# Substitutions in a nanobody designed against a bacterial sulfurtransferase

The target is a bacterial sulfurtransferase, or possibly one domain of it.

Target sequence: MDHHDEEFLRRAQAARARIKEIEPQQVDASLASGAVAIDVREPGEYQKGSLPSARNVALDSITRQIEGVAPDKDAPMVCFCNGGNRGALAAAQLVDLGYTNVQSIAGGLRAYQKANDTSESSA

Starting nanobody (VHH) sequence: QLQLVESGGGLVQAGGSLRLSCTASGSVILMGWFRQGPGKEREFVAVIWWESGRTYYVDSVKGRFTISRDNAKNTLYLQMNSLKSEDTAVYYCAAKDPFYPGYAYWGKGTRVTVSS

Backbone model:
Amino acid sequence: MDHHDEEFLRRAQAARARIKEIEPQQVDASLASGAVAIDVREPGEYQKGSLPSARNVALDSITRQIEGVAPDKDAPMVCFCNGGNRGALAAAQLVDLGYTNVQSIAGGLRAYQKANDTSESSA
Amino acid sequence: QLQLVESGGGLVQAGGSLRLSCTASGSVILMGWFRQGPGKEREFVAVIWWESGRTYYVDSVKGRFTISRDNAKNTLYLQMNSLKSEDTAVYYCAAKDPFYPGYAYWGKGTRVTVSS
Repeated sequence: MDHHDEEFLRRAQAARARIKEIEPQQVDASLASGAVAIDVREPGEYQKGSLPSARNVALDSITRQIEGVAPDKDAPMVCFCNGGNRGALAAAQLVDLGYTNVQSIAGGLRAYQKANDTSESSA
Repeated sequence: QLQLVESGGGLVQAGGSLRLSCTASGSVILMGWFRQGPGKEREFVAVIWWESGRTYYVDSVKGRFTISRDNAKNTLYLQMNSLKSEDTAVYYCAAKDPFYPGYAYWGKGTRVTVSS
């Protein structure tokens, strides 16, 4: 892992100190109540599958695009990526933009999928 | 503009069943049922994500209510079994706007009265 990857992880950890994470098991309840779901992965990742009803706004596009996608800054919002790092960074940017009710999925889409799959086939 | 039309409400005895329907005039992504009992705030009952068929229910109706949809008819259903007096409410069909939080589109409601 080079210095670039280490800096990314350091920034993600710093972002987690400033934002709220939602546990994967609680995500469906939040979405059912009407929260806006934002997939902050790249479009190619999004096209392979995402949370139901999620909109795609890549991390590097948040500042430019998020107000057009989610104009109500007080609305409950859940953002996510695959593993949680980009989601935490996006949530921190959203907080800086004045979004007051933002959560990032702890462990991202992988954790969400694992939580929903474990009720499952272990018989 | 998306329009939602509910039907199926009525008077039913405790322990009975009732099926609500809601027809949407256009494309939907997330639809559900909410209810407002006498003197109470409107509360979540059940939702279905249209494309996947994934559902989510409030705990008080699990095992008694089943939400479903018919893609061909663009129609949402709520099958309500083992009805209790606590289920007495005006039931609202709602649909989410993909750009805005919450549920932007609401039907006018259909009244369900559960008598003992």

The site on the target comprises a helix face from Gln25 to Ser33, the following Gly34–Val36 segment, Pro52, Ser53 and Arg55, a loop around Asp72, and the C-terminal region from Tyr112. Numbering is sequential along each chain and follows no antibody scheme.

All structures and outcomes here are model predictions, and none comes from experiment. Each round modifies the running best, initially the starting design, which has no reliably predicted binding pose.

## Round 1: Leu30→Ile

Here Leu30→Ile, in the binder's first binding loop (CDR1), lowers predicted binding. Isoleucine moves the hydrophobic side chain's branch closer to the backbone, but neither design is placed confidently, so contacts cannot explain the decline.

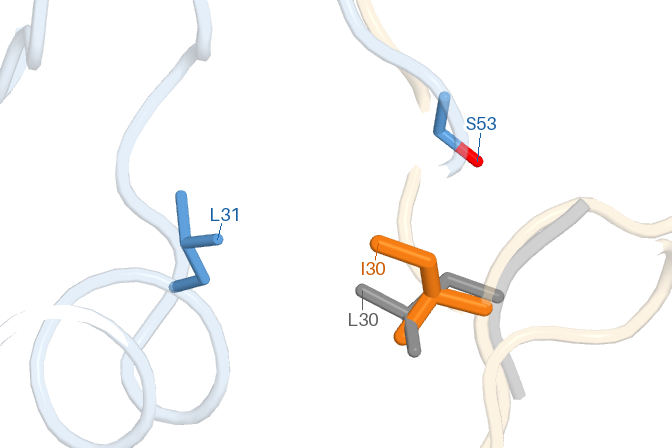
Leu30→Ile near target Leu31 and Ser53, with the old side chain gray, the new one orange and target residues blue. Here and below, any dashes link polar atoms that lie close in one sampled model; the text follows the consensus of the predictions, so the two can differ.

## Round 2: Pro101→Ala and Gly102→Gln

The predicted effect of Pro101→Ala with Gly102→Gln, judged against the running best, is an improvement in binding. A defined pose emerges, in which these residues of the third binding loop (CDR3) meet the target: Ala101 rests against its Ala75, and Gln102 grazes its Gly34. Replacing rigid proline and flexible glycine may let the loop adopt a better-fitting shape, although neither substitution can be credited separately. Both are carried forward.

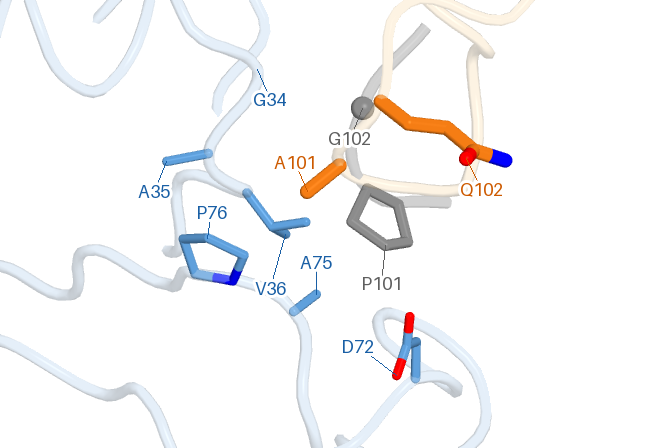
Pro101→Ala and Gly102→Gln near target Gly34, Val36, Asp72 and Ala75.

## Round 3: Tyr56→His and Lys96→Arg

Tyr56→His with Lys96→Arg is flagged for a large predicted loss of affinity. In the running best, Tyr56, beside CDR2, lies against target Asp28, Ala29 and Ala32, while Lys96 in CDR3 meets target Gly34. The variant has no dependable pose. A smaller ring may cover the helix poorly, or a bulkier cation may fit badly beside the loop. Neither is kept.

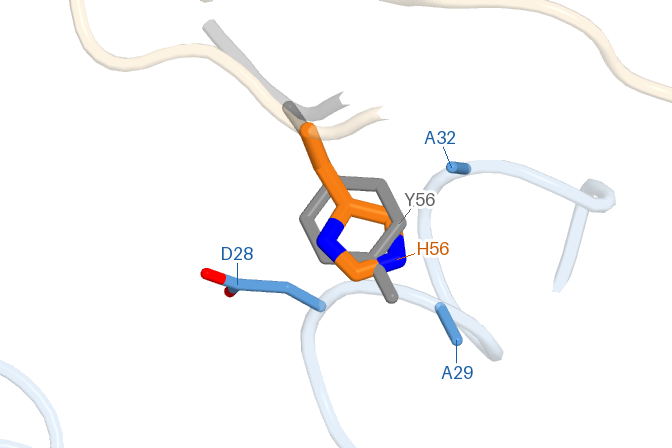
Tyr56→His beside target Asp28, Ala29 and Ala32.

## Round 4: Lys96→Arg and Asp97→Glu

The model suggests that Lys96→Arg with Asp97→Glu leaves affinity far lower than before. Lys96 touches target Gly34, whereas Asp97 has no persistent target partner, and replacing both leaves the binder's placement uncertain. Because the charges are conserved, side-chain length or shape probably matters in this part of CDR3.

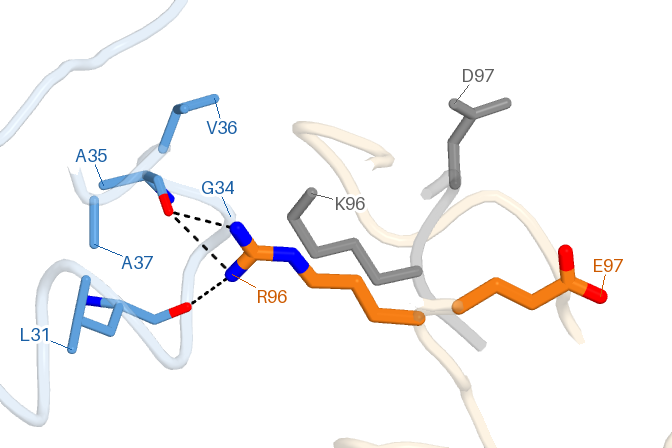
Lys96→Arg and Asp97→Glu near target Leu31 and Gly34–Ala37.

## Round 5: Trp49→Phe

Under the Trp49→Phe variant, interaction with the target is expected to be strongly disfavoured. This CDR2 tryptophan covers a nonpolar patch of target Leu31, Ala32 and Pro52, and no convincing complex is found with phenylalanine. The smaller ring plausibly cannot span the same surface.

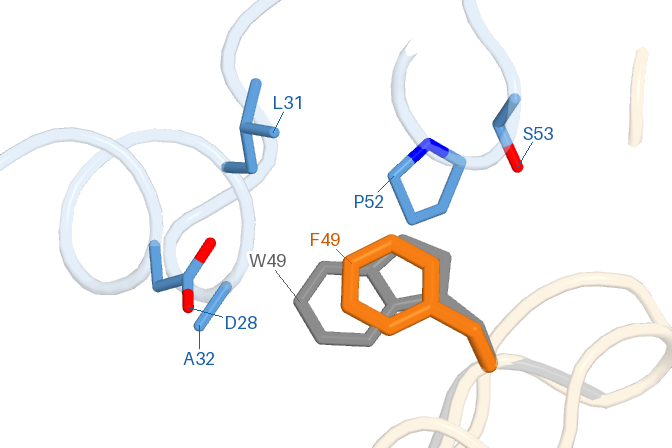
Trp49→Phe, laid onto the earlier pose, near target Leu31, Ala32 and Pro52.

## Round 6: Tyr56→His

Here Tyr56→His alone lowers predicted binding. Tyrosine's packing against target Asp28, Ala29 and Ala32 gives way to an uncertain pose, suggesting that the helix suits the longer phenol side chain. The decline is smaller than in round 3, so Lys96→Arg probably adds to the loss there.

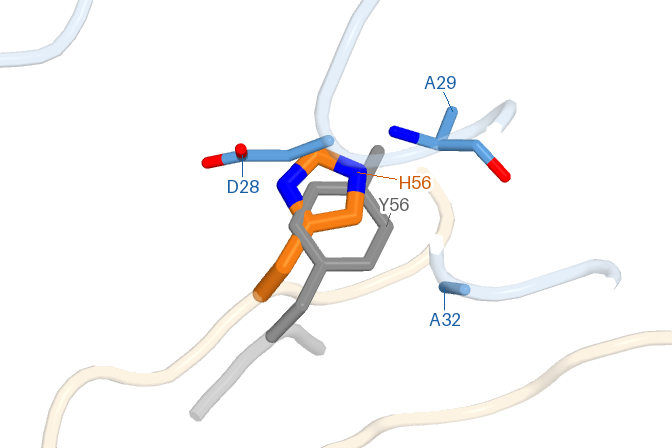
Tyr56→His with target Asp28, Ala29 and Ala32.

## Round 7: Arg54→Phe and Pro98→Tyr

The effect of Arg54→Phe with Pro98→Tyr on modelled binding is a large reduction. Arg54 in CDR2 forms a salt bridge with target Asp28, hydrogen-bonds to Tyr112 and leans on Pro52. In CDR3, the Pro98 backbone hydrogen-bonds to target Arg55. The variant cannot be placed reliably. Phenylalanine cannot reproduce arginine's polar interactions, though the change at 98 may also contribute.

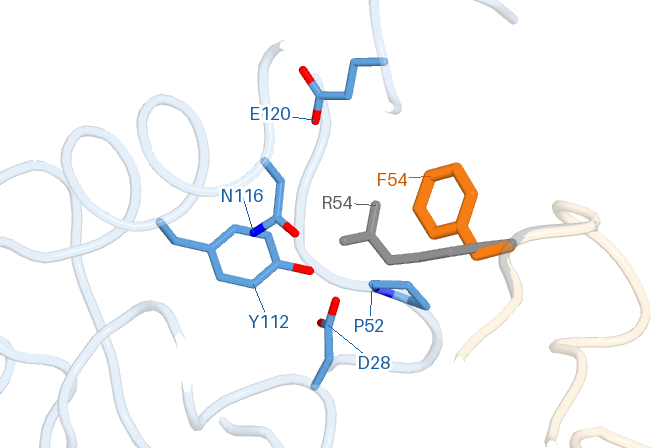
Arg54→Phe, laid onto the earlier pose, near target Asp28, Pro52 and Tyr112.

## Round 8: Phe99→Ser

Phe99→Ser is flagged for a large drop in computed affinity. The CDR3 phenylalanine lies against target Arg55, while the serine variant lacks a settled pose. An aromatic ring offers arginine a broad packing surface, which a small hydroxyl side chain probably cannot replace.

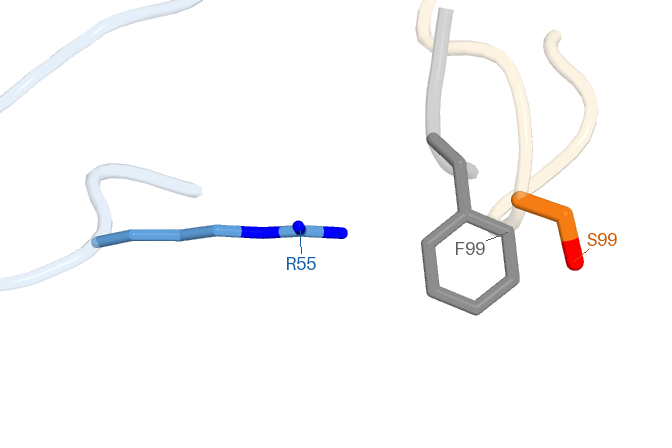
Phe99→Ser, laid onto the earlier pose, beside target Arg55.

## Round 9: Tyr103→Gly

The model suggests that Tyr103→Gly in CDR3 leaves affinity much higher than before. Tyrosine sits against target Ala32 and Ser33 and hydrogen-bonds to the Ala32 backbone. Glycine instead forms a backbone-to-backbone hydrogen bond with target Gly34, and the binder shifts.

Binder Leu30 now meets target Leu31 and Ala32, and binder Phe34 also reaches Ala32. In exchange, binder Phe44 and Trp49 leave Ala32, and binder Tyr56 no longer rests against target Asp28. Removing the bulky ring seems to let the main chain approach and the interface reseat, so even a side chain with good contacts may obstruct a better pose. The substitution is carried forward.

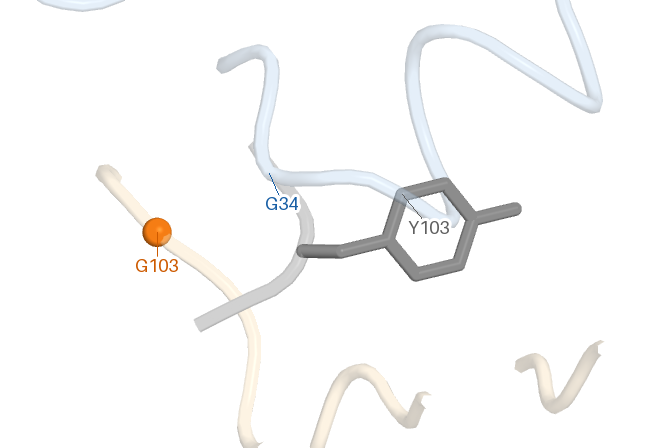
Tyr103→Gly beside target Gly34, with the old binder laid onto the new pose.

## Round 10: Leu30→Ile and Ala104→Arg

With Leu30→Ile and Ala104→Arg, interaction with the target is predicted to be strongly disfavoured. Leu30 contacts target Leu31 and Ala32, Ala104 in CDR3 contacts target Ser33, and the variant has no trustworthy pose. Close packing against this helix may tolerate altered branching or a long charged side chain poorly, but the two effects are not separated.

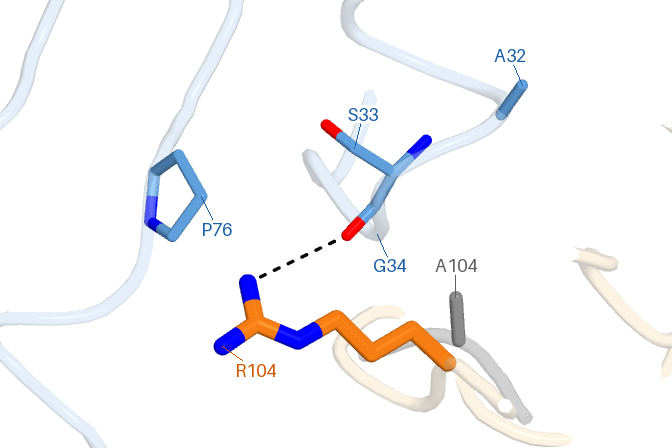
Ala104→Arg near target Ala32, Ser33, Gly34 and Pro76.

## Round 11: Phe99→His

Here Phe99→His keeps predicted binding about steady. In the shifted pose, phenylalanine only brushes target Arg55, and histidine makes no lasting contact. The contrast with serine in round 8 could reflect either the retained ring or this position's reduced role. The running best keeps Phe99.

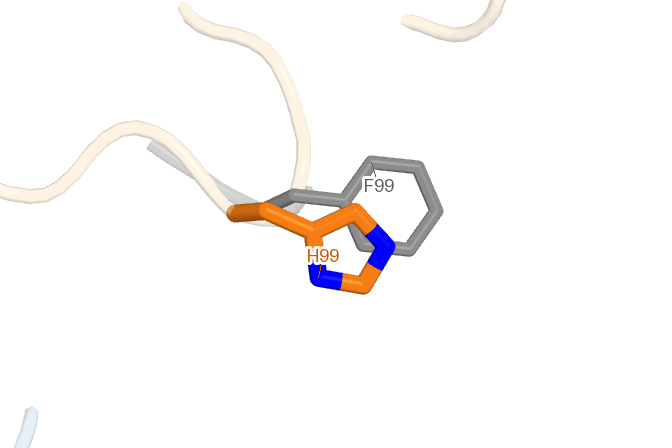
Phe99→His, with no target residue close enough to be drawn.

## Round 12: Arg54→Gln

The effect of Arg54→Gln, judged against the running best, is a reduction in predicted binding. Glutamine preserves arginine's hydrogen bond and packing with target Asn116, but loses the salt bridge to Asp28 and the hydrogen bond to Tyr112. Positive charge and reach therefore appear to matter beyond polarity alone.

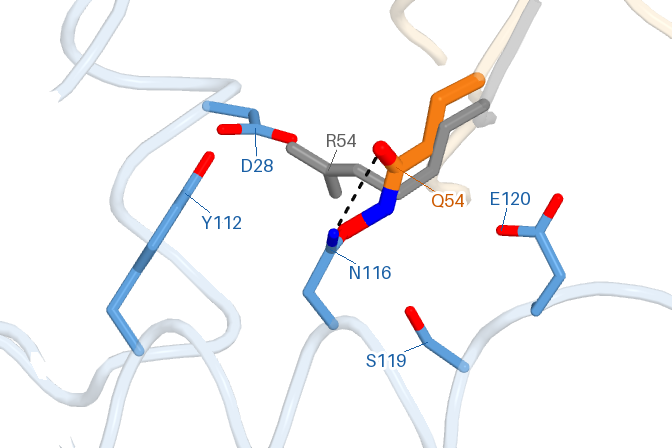
Arg54→Gln near target Asp28, Tyr112 and Asn116.

## Round 13: Pro98→Glu

Pro98→Glu is flagged for a predicted affinity gain. Proline has no stable target contact in the shifted pose, whereas glutamate restores a hydrogen bond from the binder backbone to target Arg55. No salt bridge appears, so the benefit may come from a less constrained loop rather than direct charge pairing. The substitution joins the running best.

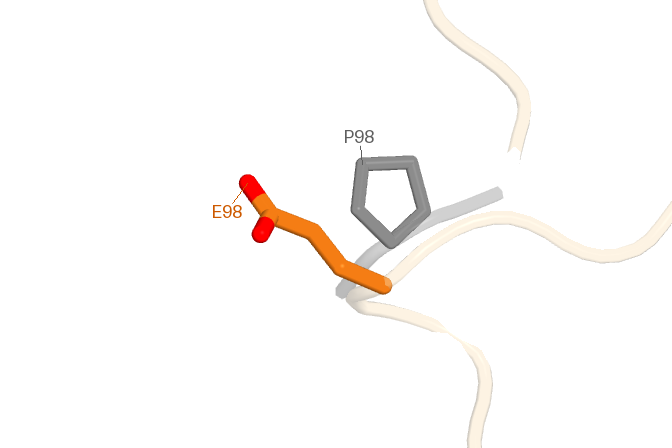
Pro98→Glu, with no target residue near enough to be shown.

## Round 14: Arg54→Glu and Lys96→Leu

The model suggests that Arg54→Glu with Lys96→Leu leaves affinity far lower than before. Arg54 engages target Asp28, Tyr112 and Asn116, while Lys96 hydrogen-bonds to the target backbone at Gly34 and Ala35. No reliable pose remains after the exchange. Glutamate would likely repel Asp28, and leucine's side chain cannot donate hydrogen bonds, so either or both could be responsible.

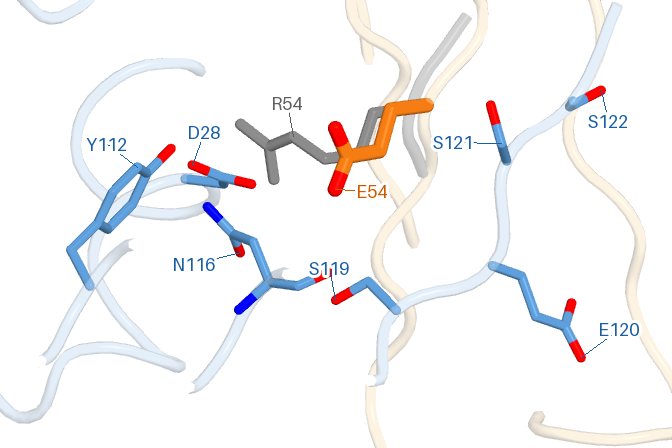
Arg54→Glu, laid onto the earlier pose, near target Asp28, Tyr112, Asn116 and Glu120.

## Round 15: Tyr56→Leu and Gln102→Ser

Under the variant combining Tyr56→Leu and Gln102→Ser, interaction is expected to be strongly disfavoured. Tyr56 lies against target Gln25 and hydrogen-bonds to its backbone, whereas leucine only skims Gln25 and Asp28. Gln102 nestles among target Val36, Ala70, Asp72 and Ala75 and hydrogen-bonds to the Asp72 backbone, whereas serine just reaches Gly34 and Val36.

The hydrogen bonds from binder Lys96 to target Gly34 and from binder Glu98 to target Arg55 also disappear. Together, the shorter side chains seem to loosen the interface beyond their own positions.

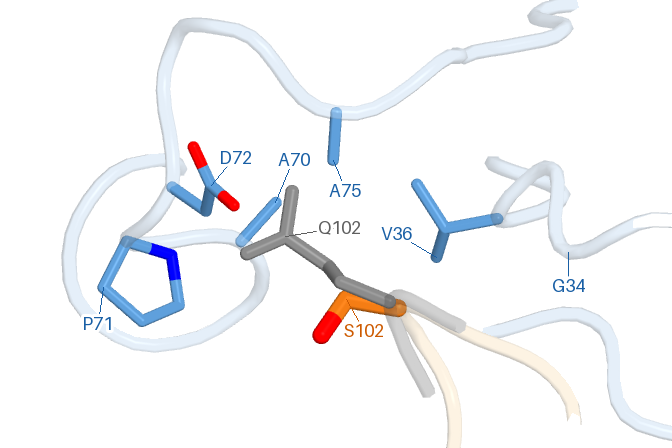
Gln102→Ser near target Gly34, Val36, Ala70, Asp72 and Ala75.

## Round 16: Val47→Trp

Here Val47→Trp sharply lowers predicted binding. Valine, at the start of CDR2, makes only glancing contact with target Asp28 and Ala32, and the tryptophan variant finds no clear placement. There is probably too little room for an indole ring against the helix.

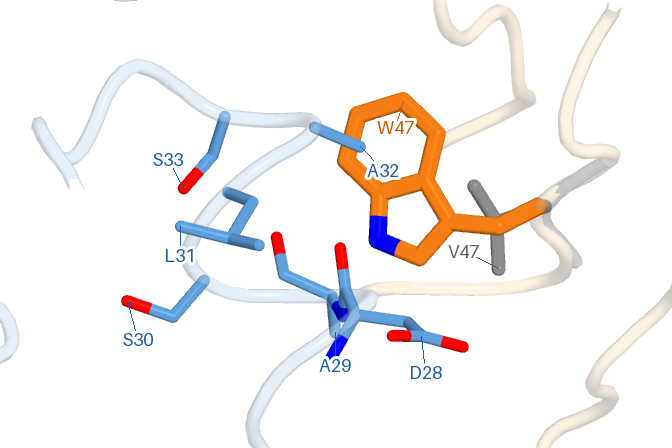
Val47→Trp, laid onto the earlier pose, beside target Asp28–Ser33.

## The final design

The best design overall comes from round 13 and carries Pro98→Glu, Pro101→Ala, Gly102→Gln and Tyr103→Gly, all in CDR3. Its predicted binding is far better than that of the start, and its interface is modelled with confidence.

Final sequence: QLQLVESGGGLVQAGGSLRLSCTASGSVILMGWFRQGPGKEREFVAVIWWESGRTYYVDSVKGRFTISRDNAKNTLYLQMNSLKSEDTAVYYCAAKDEFYAQGAYWGKGTRVTVSS

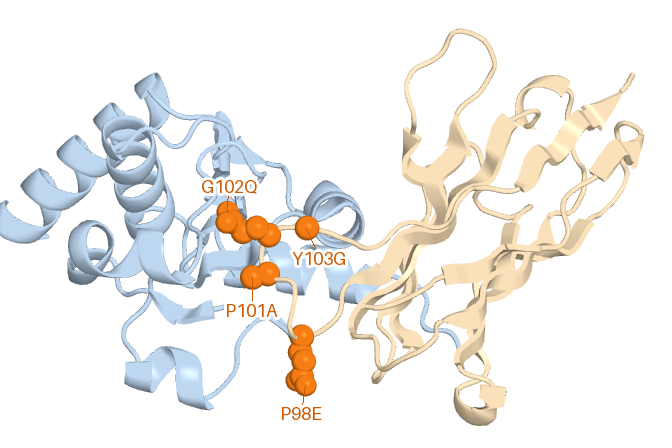
The whole final complex, with the target pale blue, the binder pale orange and side chains that differ from the start as orange spheres.

## What this target wants from a binder

The predictions favour a CDR3 that hydrogen-bonds to the target's backbone. Glycine at binder position 103 pairs with target Gly34, lysine at 96 reaches Gly34 and Ala35, and the long polar glutamine at 102, introduced together with alanine at 101, reaches Asp72. Glutamate is preferred to proline at 98, while 99 accepts phenylalanine or histidine.

Along the target helix, the predictions favour large aromatics, with tryptophan at binder position 49 and tyrosine at 56, supported by nonpolar packing from binder Leu30, Phe34, Phe44 and Ala104. Position 54 is best served by a long, positively charged arginine linking target Asp28 to Tyr112 and Asn116.

The predictions argue against smaller rings at 49 or 56, loss of the charge at 54, and bulky aromatics at 47 or 103. Serine at 99 is also disfavoured, at least in the earlier pose. Replacing Lys96, shortening Gln102 and enlarging Ala104 all warrant caution, although each is tested only alongside another substitution.